Interviewer: The starting design is a nanobody against a bacterial RelE/ParE family toxin, from a type II toxin-antitoxin system.

Target: MTIALSPQARQDLRQLYQQIAQDDPEAADRVLARTVEVIGMLASGGVEGREVHLADGRQVRTWPVPPYRIYYRKTAEVFQVVRVYHQARRSIER

Nanobody, numbered sequentially: DVQLVESGGGLVQAGGSLGLSCAASGTNFKNSPVGWYRQAPGKQREMVATSFYGLIAIYADSAKGRFTISRDNAKNTVYLQMNSLKPEDTAVYYCNYRPRVSPGSLKRYWGQGTQVTVSS

Predicted structure:
């Protein structure tokens, strides 16, 4: 199974890192490393996030990595990260 | 035992280029975060570039557009290509590796560092 980041998810991860790193570069490293680790766990199977609809209508699965959530979808060959979004901000779910 | 060996440092004129490498033994980088930090005299160690699982690379603002991190899984080696070097890039450059282990692990490995000196 191939793991892919959508362009928006890639930007989400970079912004997440930069926002934390302004005050605590070590924490930024740990949060991003943890987030990518969870992406790998979800891609390996064994567990699945709950199904949700994004505000734009796309159907995805979601999994928490507090204070963020991963939004993703899977096909037989590709695990795609759609968004990584802060839980406390305006919801992107319906 | 995990060991990280940096190489490729040296003296270079401003505007020049230098390629650093970091070879690991006793482990396999594969899916683990690995990156480059640097420390100039009297300054704190700072991140330059980190490759997270080969999925995404994060660069310090000072490195964006000039430095490129890459990895060769067959050689268990990570690289930092540094272009358009400036005297401000003078520092000891360290390879940093965080093995993929159980959640909650904070284990980090560092190399001994390689000196990069950029003359004006």
């Amino acid at each position: 199974m191939t793991i892919a980041l959508s362009p928006q998810a890639r930007q989400d991860l970079r912004q997440l890192y930069q926002q934390i790193a302004q005050d605590d570069p070590e924490a930024a490293d740990r949060v991003l490393a943890r987030t990518v680790e969870v992406i790998g766990m979800l891609a390996s199977g064994g567990v699945e996030g709950r199904e949700v609809h994004l505000a734009d209508g796309r159907q995805v699965r979601t999994w928490p990595v507090p204070p963020y959530r991963i939004y993703y979808r899977k096909t037989a060959e590709v695990f795609q990260v759609v968004r990584v979004y802060h839980q406390a901000r305006r919801s992107i779910e319906r | 035992d995990v060991q990280l060996v940096e190489s490729g440092g040296g003296l270079v004129q401003a505007g020049g280029s230098l390629g650093l490498s970091c070879a690991a033994s006793g482990t396999n980088f594969k899916n683990s975060p690995v990156g480059w930090y640097r420390q100039a005299p009297g300054k704190q160690r700072e991140m330059v570039a980190t490759s997270f699982y080969g999925l995404i690379a994060i660069y310090a603002d000072s490195a964006k557009g000039r430095f490129t991190i890459s990895r060769d899984n067959a050689k268990n080696t990570v690289y930092l290509q540094m272009n358009s070097l400036k005297p401000e890039d003078t520092a000891v450059y360290y390879c940093n590796y965080r093995p993929r282990v159980s959640p909650g692990s904070l284990k980090r490995y560092w190399g001994q560092g390689t000196q990069v000196t950029v003359s004006s």

How does it sit?

Designer: Its CDR2 loop lies against a largely hydrophobic target patch, formed by strand residues Ile3 and Leu5 and helix residues including Leu13, Tyr17, Leu32, Val36 and Ile39. CDR3 meets the target's charged Glu26, Asp29 and Arg30. All structures and outcomes here are computed, not measured.

Interviewer: Round one is Leu55Val/Ala57Val, in CDR2. What do those residues touch?

Designer: Leu55 packs against the target's Ile3, Leu5, Val36 and Ile39, with a backbone hydrogen bond to Arg10; Ala57 grazes Arg14. The calculation strongly disfavors the pair and finds no reliable pose. Valine may be too short at 55, though either edit could be responsible.

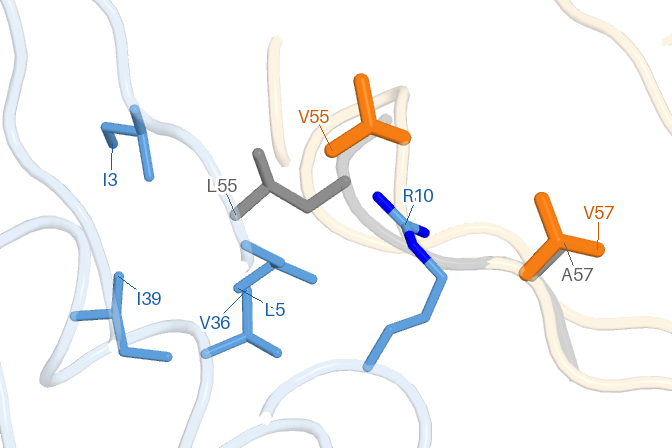
Leu55Val/Ala57Val overlaid on the earlier pose near target Ile3, Leu5, Val36 and Ile39, with old side chains gray, new ones orange and target residues blue. These views use one predicted model apiece and draw its polar contacts as dashes; some don't hold up in repeat predictions, and the text doesn't count them.

Interviewer: What about Ile56Val, next door?

Designer: Ile56 rests on the target's Leu5, Arg10 and Leu13. Computed binding falls sharply, leaving no dependable pose. Only one carbon is lost, which suggests a close fit.

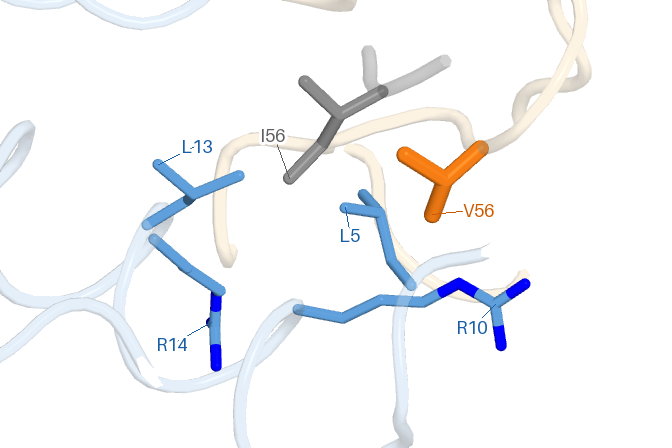
Ile56Val beside target Leu5, Arg10, Leu13 and Arg14.

Interviewer: And Ile56Ser, facing the same three target residues?

Designer: It is predicted to be very harmful, with no convincing placement. Small, polar serine probably leaves those leucines uncovered.

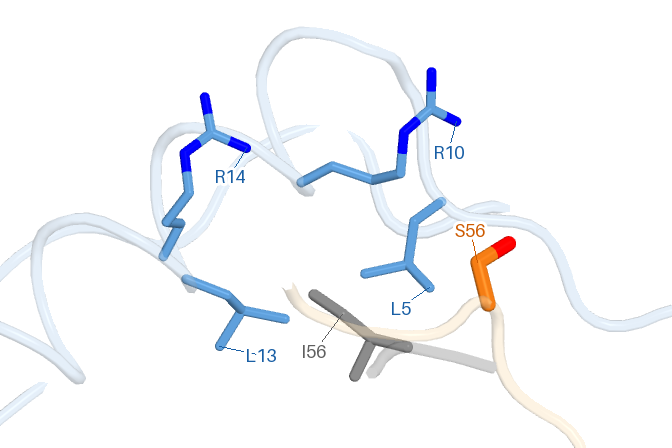
Ile56Ser beside target Leu5, Arg10, Leu13 and Arg14.

Interviewer: How does Tyr53Leu/Arg98His fare?

Designer: Tyr53 in CDR2 touches the target's Val36, and Arg98 in CDR3 its Asp29. The modelled interface deteriorates. Leu53 reaches Leu5, Val36 and Ile39, and His98 meets Asp29 and Ala33, but the pose shifts: the binder's Leu55 loses Ile3, and its Phe52 trades Ala33 for Leu13. The added contacts may not repay that displacement.

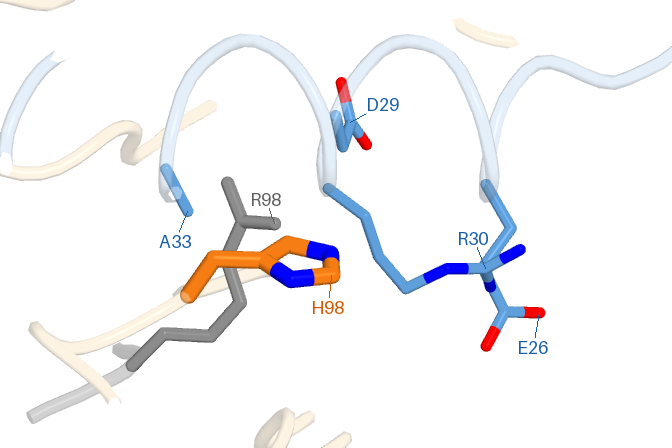
Arg98His near target Glu26, Asp29, Arg30 and Ala33.

Interviewer: What happens with Phe52Trp/Ile58Lys/Leu106Ile?

Designer: In CDR2, Phe52 covers the target's Leu32 and Ala33, and Ile58 its Arg14, Tyr17 and Leu32; CDR3's Leu106 touches Arg30. The variant is predicted to bind far more weakly, without a settled pose. Tryptophan's bulk or lysine's charge near Arg14 could be the cause.

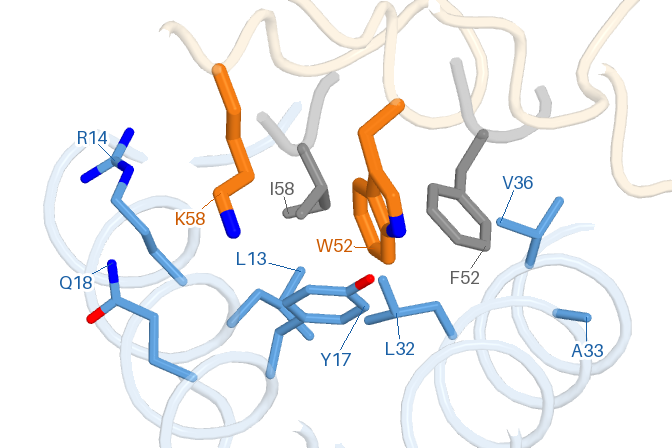
Phe52Trp/Ile58Lys among target Arg14, Tyr17, Leu32 and Ala33.

Interviewer: What does Leu55Ile do alone?

Designer: It reshapes the side chain lying among the target's Ile3, Leu5, Val36 and Ile39. Computed binding drops steeply, and no trustworthy pose emerges. Isoleucine is the same size but branches nearer the backbone, so shape appears to matter.

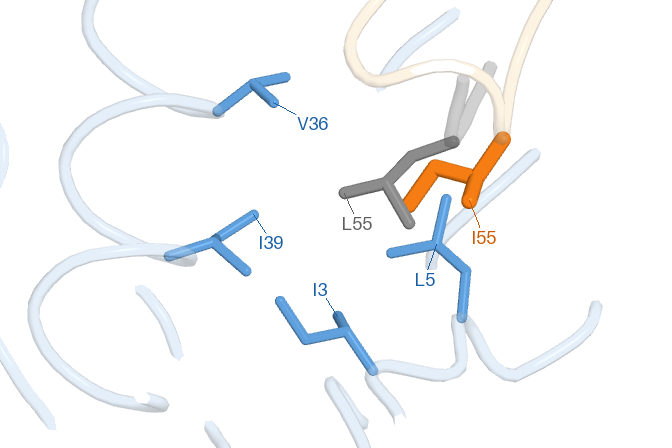
Leu55Ile overlaid on the earlier pose, with target Ile3, Leu5, Val36 and Ile39.

Interviewer: And Phe52Val/Tyr53Phe/Leu106His?

Designer: The originals contact the target's Leu32 and Ala33, Val36, and Arg30, respectively. The set is heavily disfavored by the calculation, its pose uncertain. Losing the ring at 52 may leave a gap, but that edit isn't isolated.

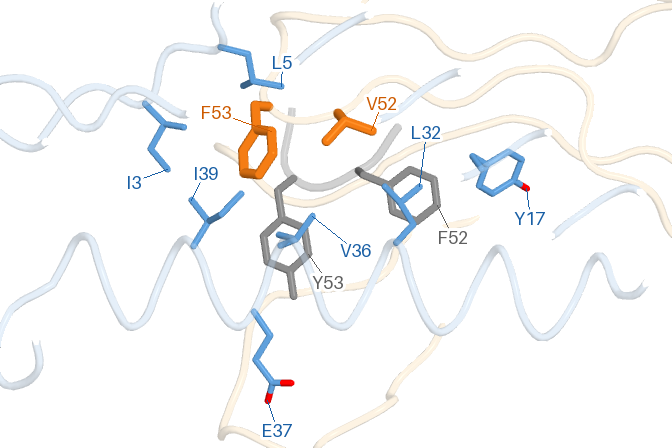
Phe52Val/Tyr53Phe near target Tyr17, Leu32, Val36 and Glu37.

Interviewer: How about Ile56Gln/Arg98Phe?

Designer: Ile56 sits on the target's Leu5, Arg10 and Leu13, and Arg98 on Asp29. The modelled interface deteriorates badly, with no clear docking position. Plausibly, a polar amide suits leucines poorly, and phenylalanine offers aspartate no opposite charge.

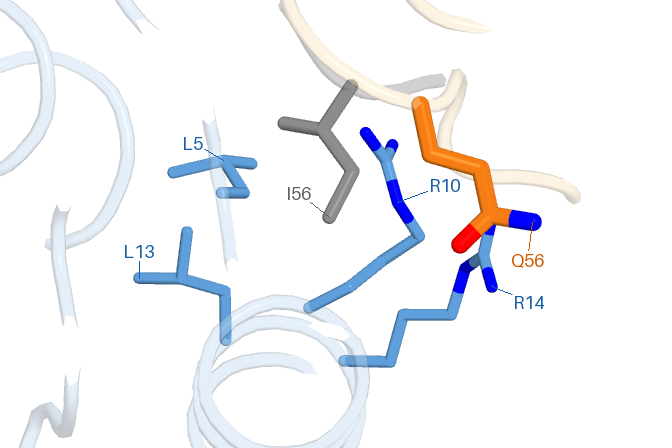
Ile56Gln overlaid on the earlier pose, with target Leu5, Arg10 and Leu13.

Interviewer: What comes of Phe29Val, in CDR1?

Designer: The binder's Phe29 has no consistent target contact. The edit is predicted to be helpful, and becomes the incumbent. Val29 makes no steady contact either, while Phe52 gains the target's Tyr17 and Arg98 eases off Asp29. An indirect effect on the loops is possible; the contacts don't settle it.

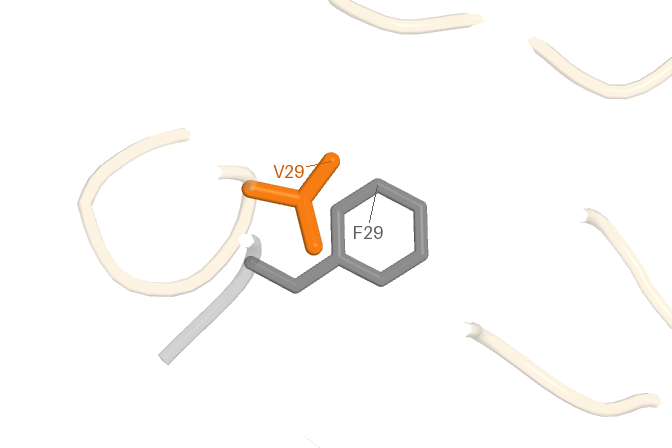
Phe29Val, with no target residue close enough to draw.

Interviewer: On that incumbent, what does CDR3's Arg100Asn/Ser102Gly do?

Designer: Arg100 forms a salt bridge with the target's Glu37; Ser102 has no regular partner. Computed binding goes far down. Both replacements merely brush Glu37. The binder's Met47 gains Tyr17, but Phe52 loses Tyr17 and Asp29, and Leu55 loses Val36. The missing charge pair is a likely reason, though glycine's flexibility could contribute.

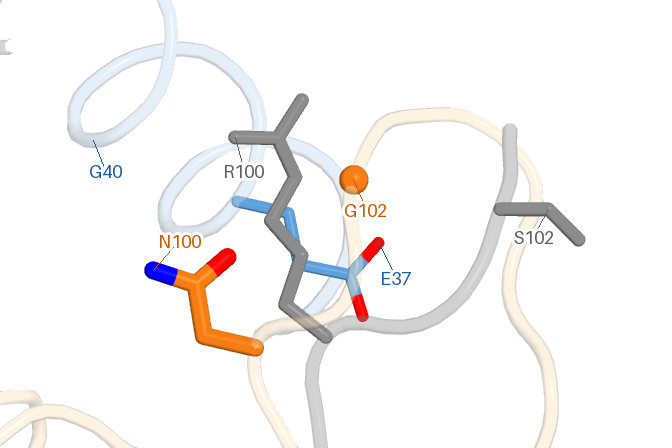
Arg100Asn/Ser102Gly near target Glu37 and Gly40, with the old binder overlaid on the new pose.

Interviewer: And Tyr53Asn/Ile58Gly/Arg108Gln?

Designer: Tyr53 now lies on the target's Ala33, Val36 and Glu37, hydrogen bonding to Glu37. Ile58 covers Arg14, Tyr17 and Leu32, and CDR3's Arg108 makes salt bridges with Glu26 and Asp29. Much weaker binding is predicted, with no reliable pose. One possible cause is that glycine removes all side-chain packing at 58.

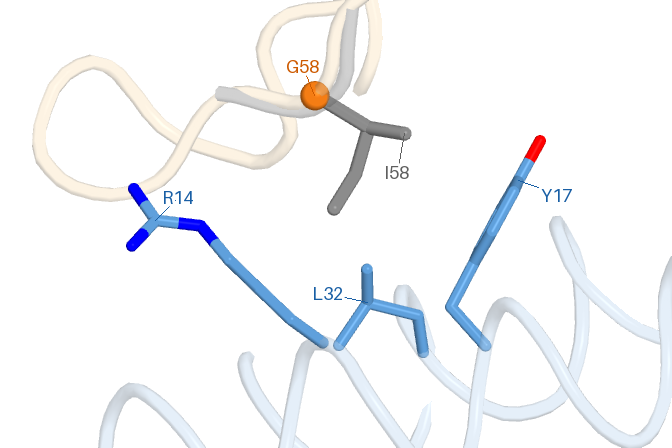
Ile58Gly overlaid on the earlier pose, with target Arg14, Tyr17 and Leu32.

Interviewer: What about Tyr53Phe/Leu55Gln?

Designer: Tyr53 has that bond to the target's Glu37, and Leu55 fills the hydrophobic patch. The pair is predicted to be very harmful, and the placement becomes uncertain. Removing the hydroxyl, burying an amide, or both might explain it.

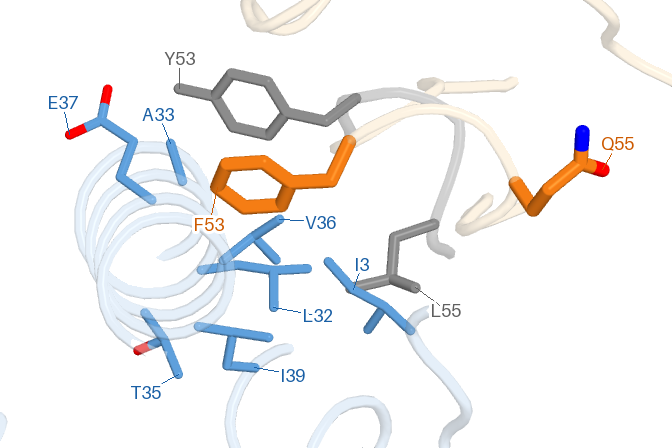
Tyr53Phe/Leu55Gln overlaid on the earlier pose, with target Ile3, Val36, Glu37 and Ile39.

Interviewer: How does Phe52Arg/Leu55Ile turn out?

Designer: Phe52 spans the target's Tyr17, Asp29, Leu32 and Ala33, with Leu55 in its usual patch. The calculation strongly disfavors this, yielding no firm pose. Leu55Ile was already disfavored alone, so we learn little about arginine.

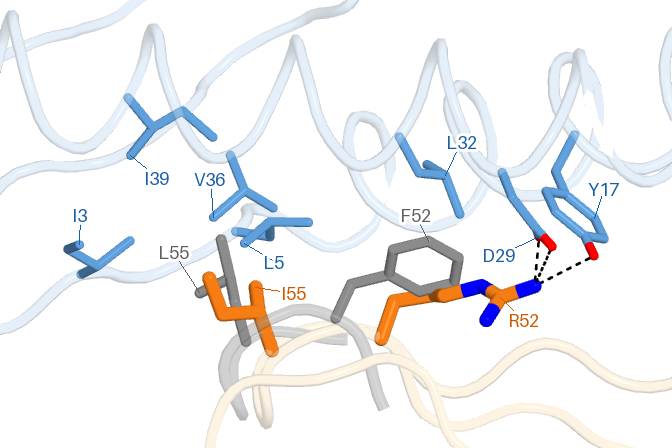
Phe52Arg/Leu55Ile near target Ile3, Leu5, Tyr17, Asp29 and Leu32.

Interviewer: And Leu55Pro?

Designer: Leu55 still contacts the target's Ile3, Leu5, Val36 and Ile39. Computed binding plunges, with no credible pose. Proline probably lacks the reach and may distort the loop.

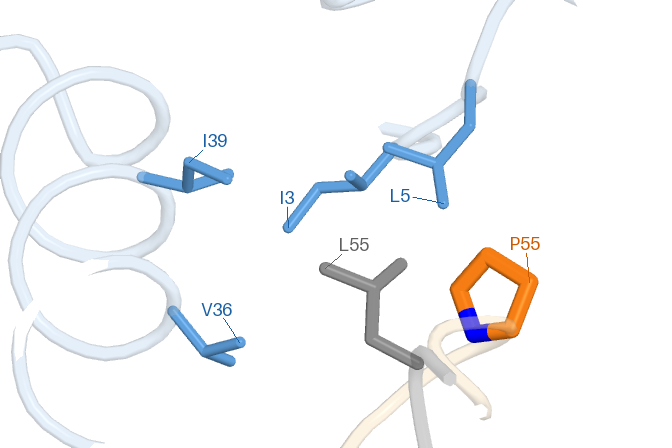
Leu55Pro facing target Ile3, Leu5, Val36 and Ile39.

Interviewer: What follows from Leu55Arg/Ile56Leu/Arg98Ile?

Designer: Leu55 occupies that patch, Ile56 touches the target's Leu5 and Leu13, and Arg98 skims Asp29 and Arg30. The modelled interface deteriorates severely, leaving the pose unresolved. Burying a charge at 55 is a plausible culprit among the three.

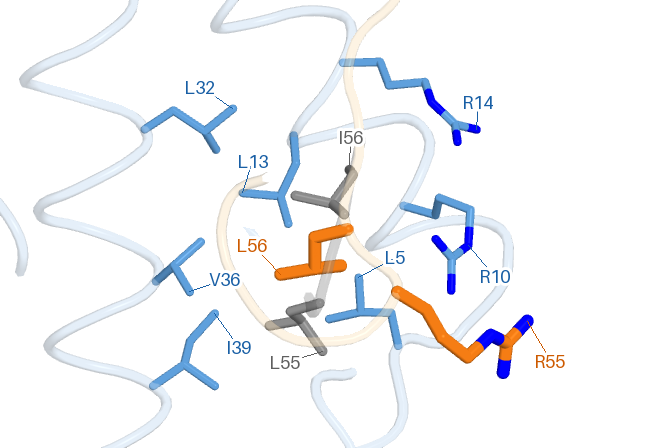
Leu55Arg/Ile56Leu overlaid on the earlier pose, with target Leu5, Leu13, Val36 and Ile39.

Interviewer: How does Leu55Ile behave alone with Val29 in place?

Designer: The leucine has the same four hydrophobic target partners. The variant is again predicted to bind far more weakly, without a dependable pose. The apparent shape preference persists.

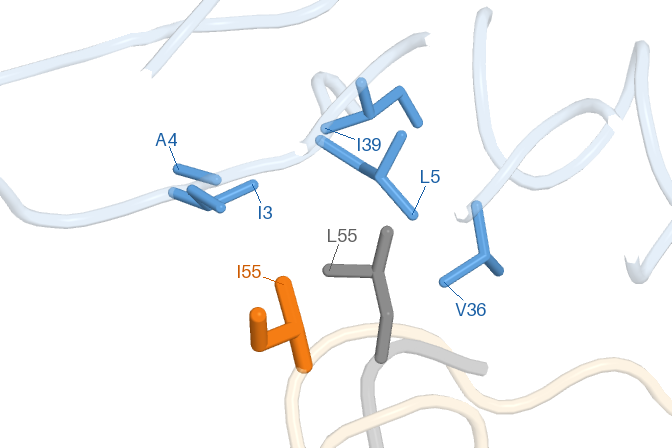
Leu55Ile beside target Ile3, Leu5, Val36 and Ile39.

Interviewer: And Leu55Ile/Arg98Tyr/Arg108Asn?

Designer: Besides Leu55's packing, this alters Arg98's light touch on the target's Asp29 and Arg30, and Arg108's salt bridges to Glu26 and Asp29. It is heavily disfavored by the calculation, with no clear pose. Leu55Ile could account for that by itself.

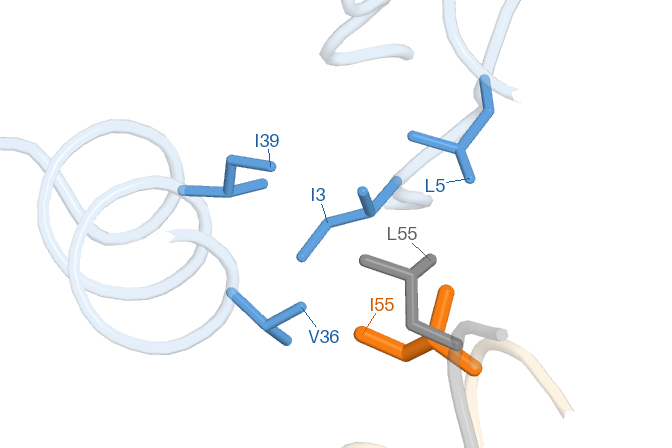
Leu55Ile overlaid on the earlier pose, with target Ile3, Leu5, Val36 and Ile39.

Interviewer: What happens with Tyr53Asn/Ala57Asp/Arg108Tyr?

Designer: Tyr53 contacts the target's Ala33, Val36 and Glu37, Ala57 grazes Arg14, and Arg108 pairs with Glu26 and Asp29. The modelled interface improves greatly, and all three edits join the incumbent. Asn53 keeps Val36, Asp57 only brushes Arg14, and Tyr108 hydrogen bonds to Asp29, against which the binder's Arg98 and Leu106 now pack. Closer packing around Asp29 may outweigh the lost bonds, but no single edit can take the credit.

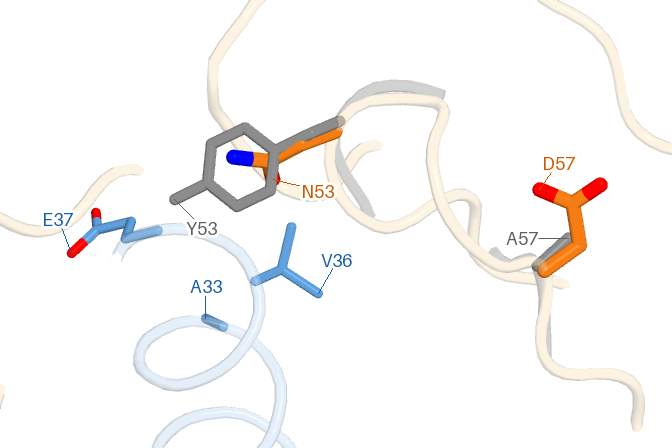
Tyr53Asn/Ala57Asp, with target Ala33, Val36 and Glu37.

Interviewer: And Arg98Lys/Pro103Gly, in CDR3?

Designer: Arg98 now packs against the target's Asp29 and forms a salt bridge with it; Pro103 has no lasting contact. This variant is predicted to bind more tightly and becomes the incumbent. Lys98 keeps the packing without the salt bridge, and Gly103 has no steady partner. The loop may be more relaxed, but the contacts don't explain the gain.

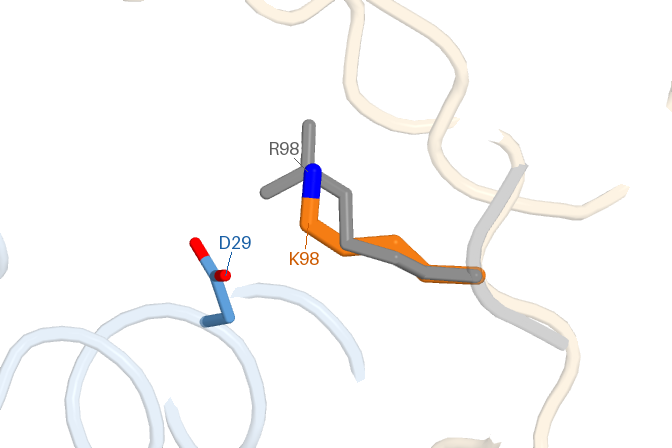
Arg98Lys beside target Asp29.

Interviewer: Which design is best overall?

Designer: That one, carrying Phe29Val/Tyr53Asn/Ala57Asp/Arg98Lys/Pro103Gly/Arg108Tyr. Its computed binding is far above the start's, and its interface is confidently modelled.

Final design: DVQLVESGGGLVQAGGSLGLSCAASGTNVKNSPVGWYRQAPGKQREMVATSFNGLIDIYADSAKGRFTISRDNAKNTVYLQMNSLKPEDTAVYYCNYKPRVSGGSLKYYWGQGTQVTVSS

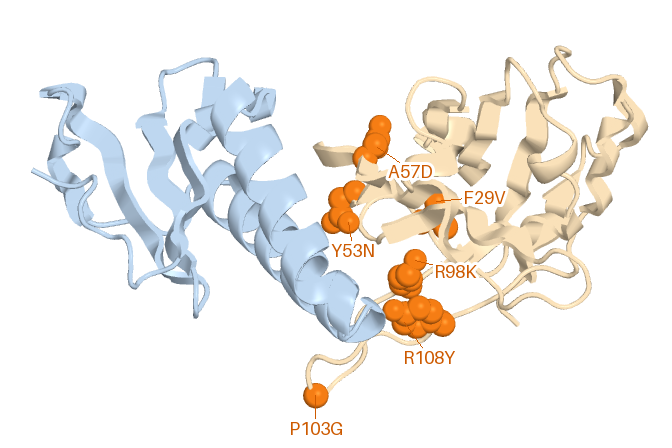
The whole final complex, target pale blue and binder pale orange, with side chains that differ from the start as orange spheres.

Interviewer: So what does this target want from a binder?

Designer: The predictions favor a closely fitted hydrophobic CDR2: leucine at 55 against the target's Ile3, Leu5, Val36 and Ile39, and isoleucine at 56 against Leu5 and Leu13. They also favor keeping Phe52 and Ile58 over the target's Tyr17 and Leu32, and Arg100 opposite Glu37, though these were only edited in combinations.

The edges allow more variety. The favored design has a small polar asparagine at 53 and surrounds the target's Asp29 with Lys98, Leu106 and a hydrogen-bonding Tyr108. What the predictions argue against is shortening, rebranching or adding polarity to the side chains at 55 and 56, where even conservative swaps cost the modelled pose.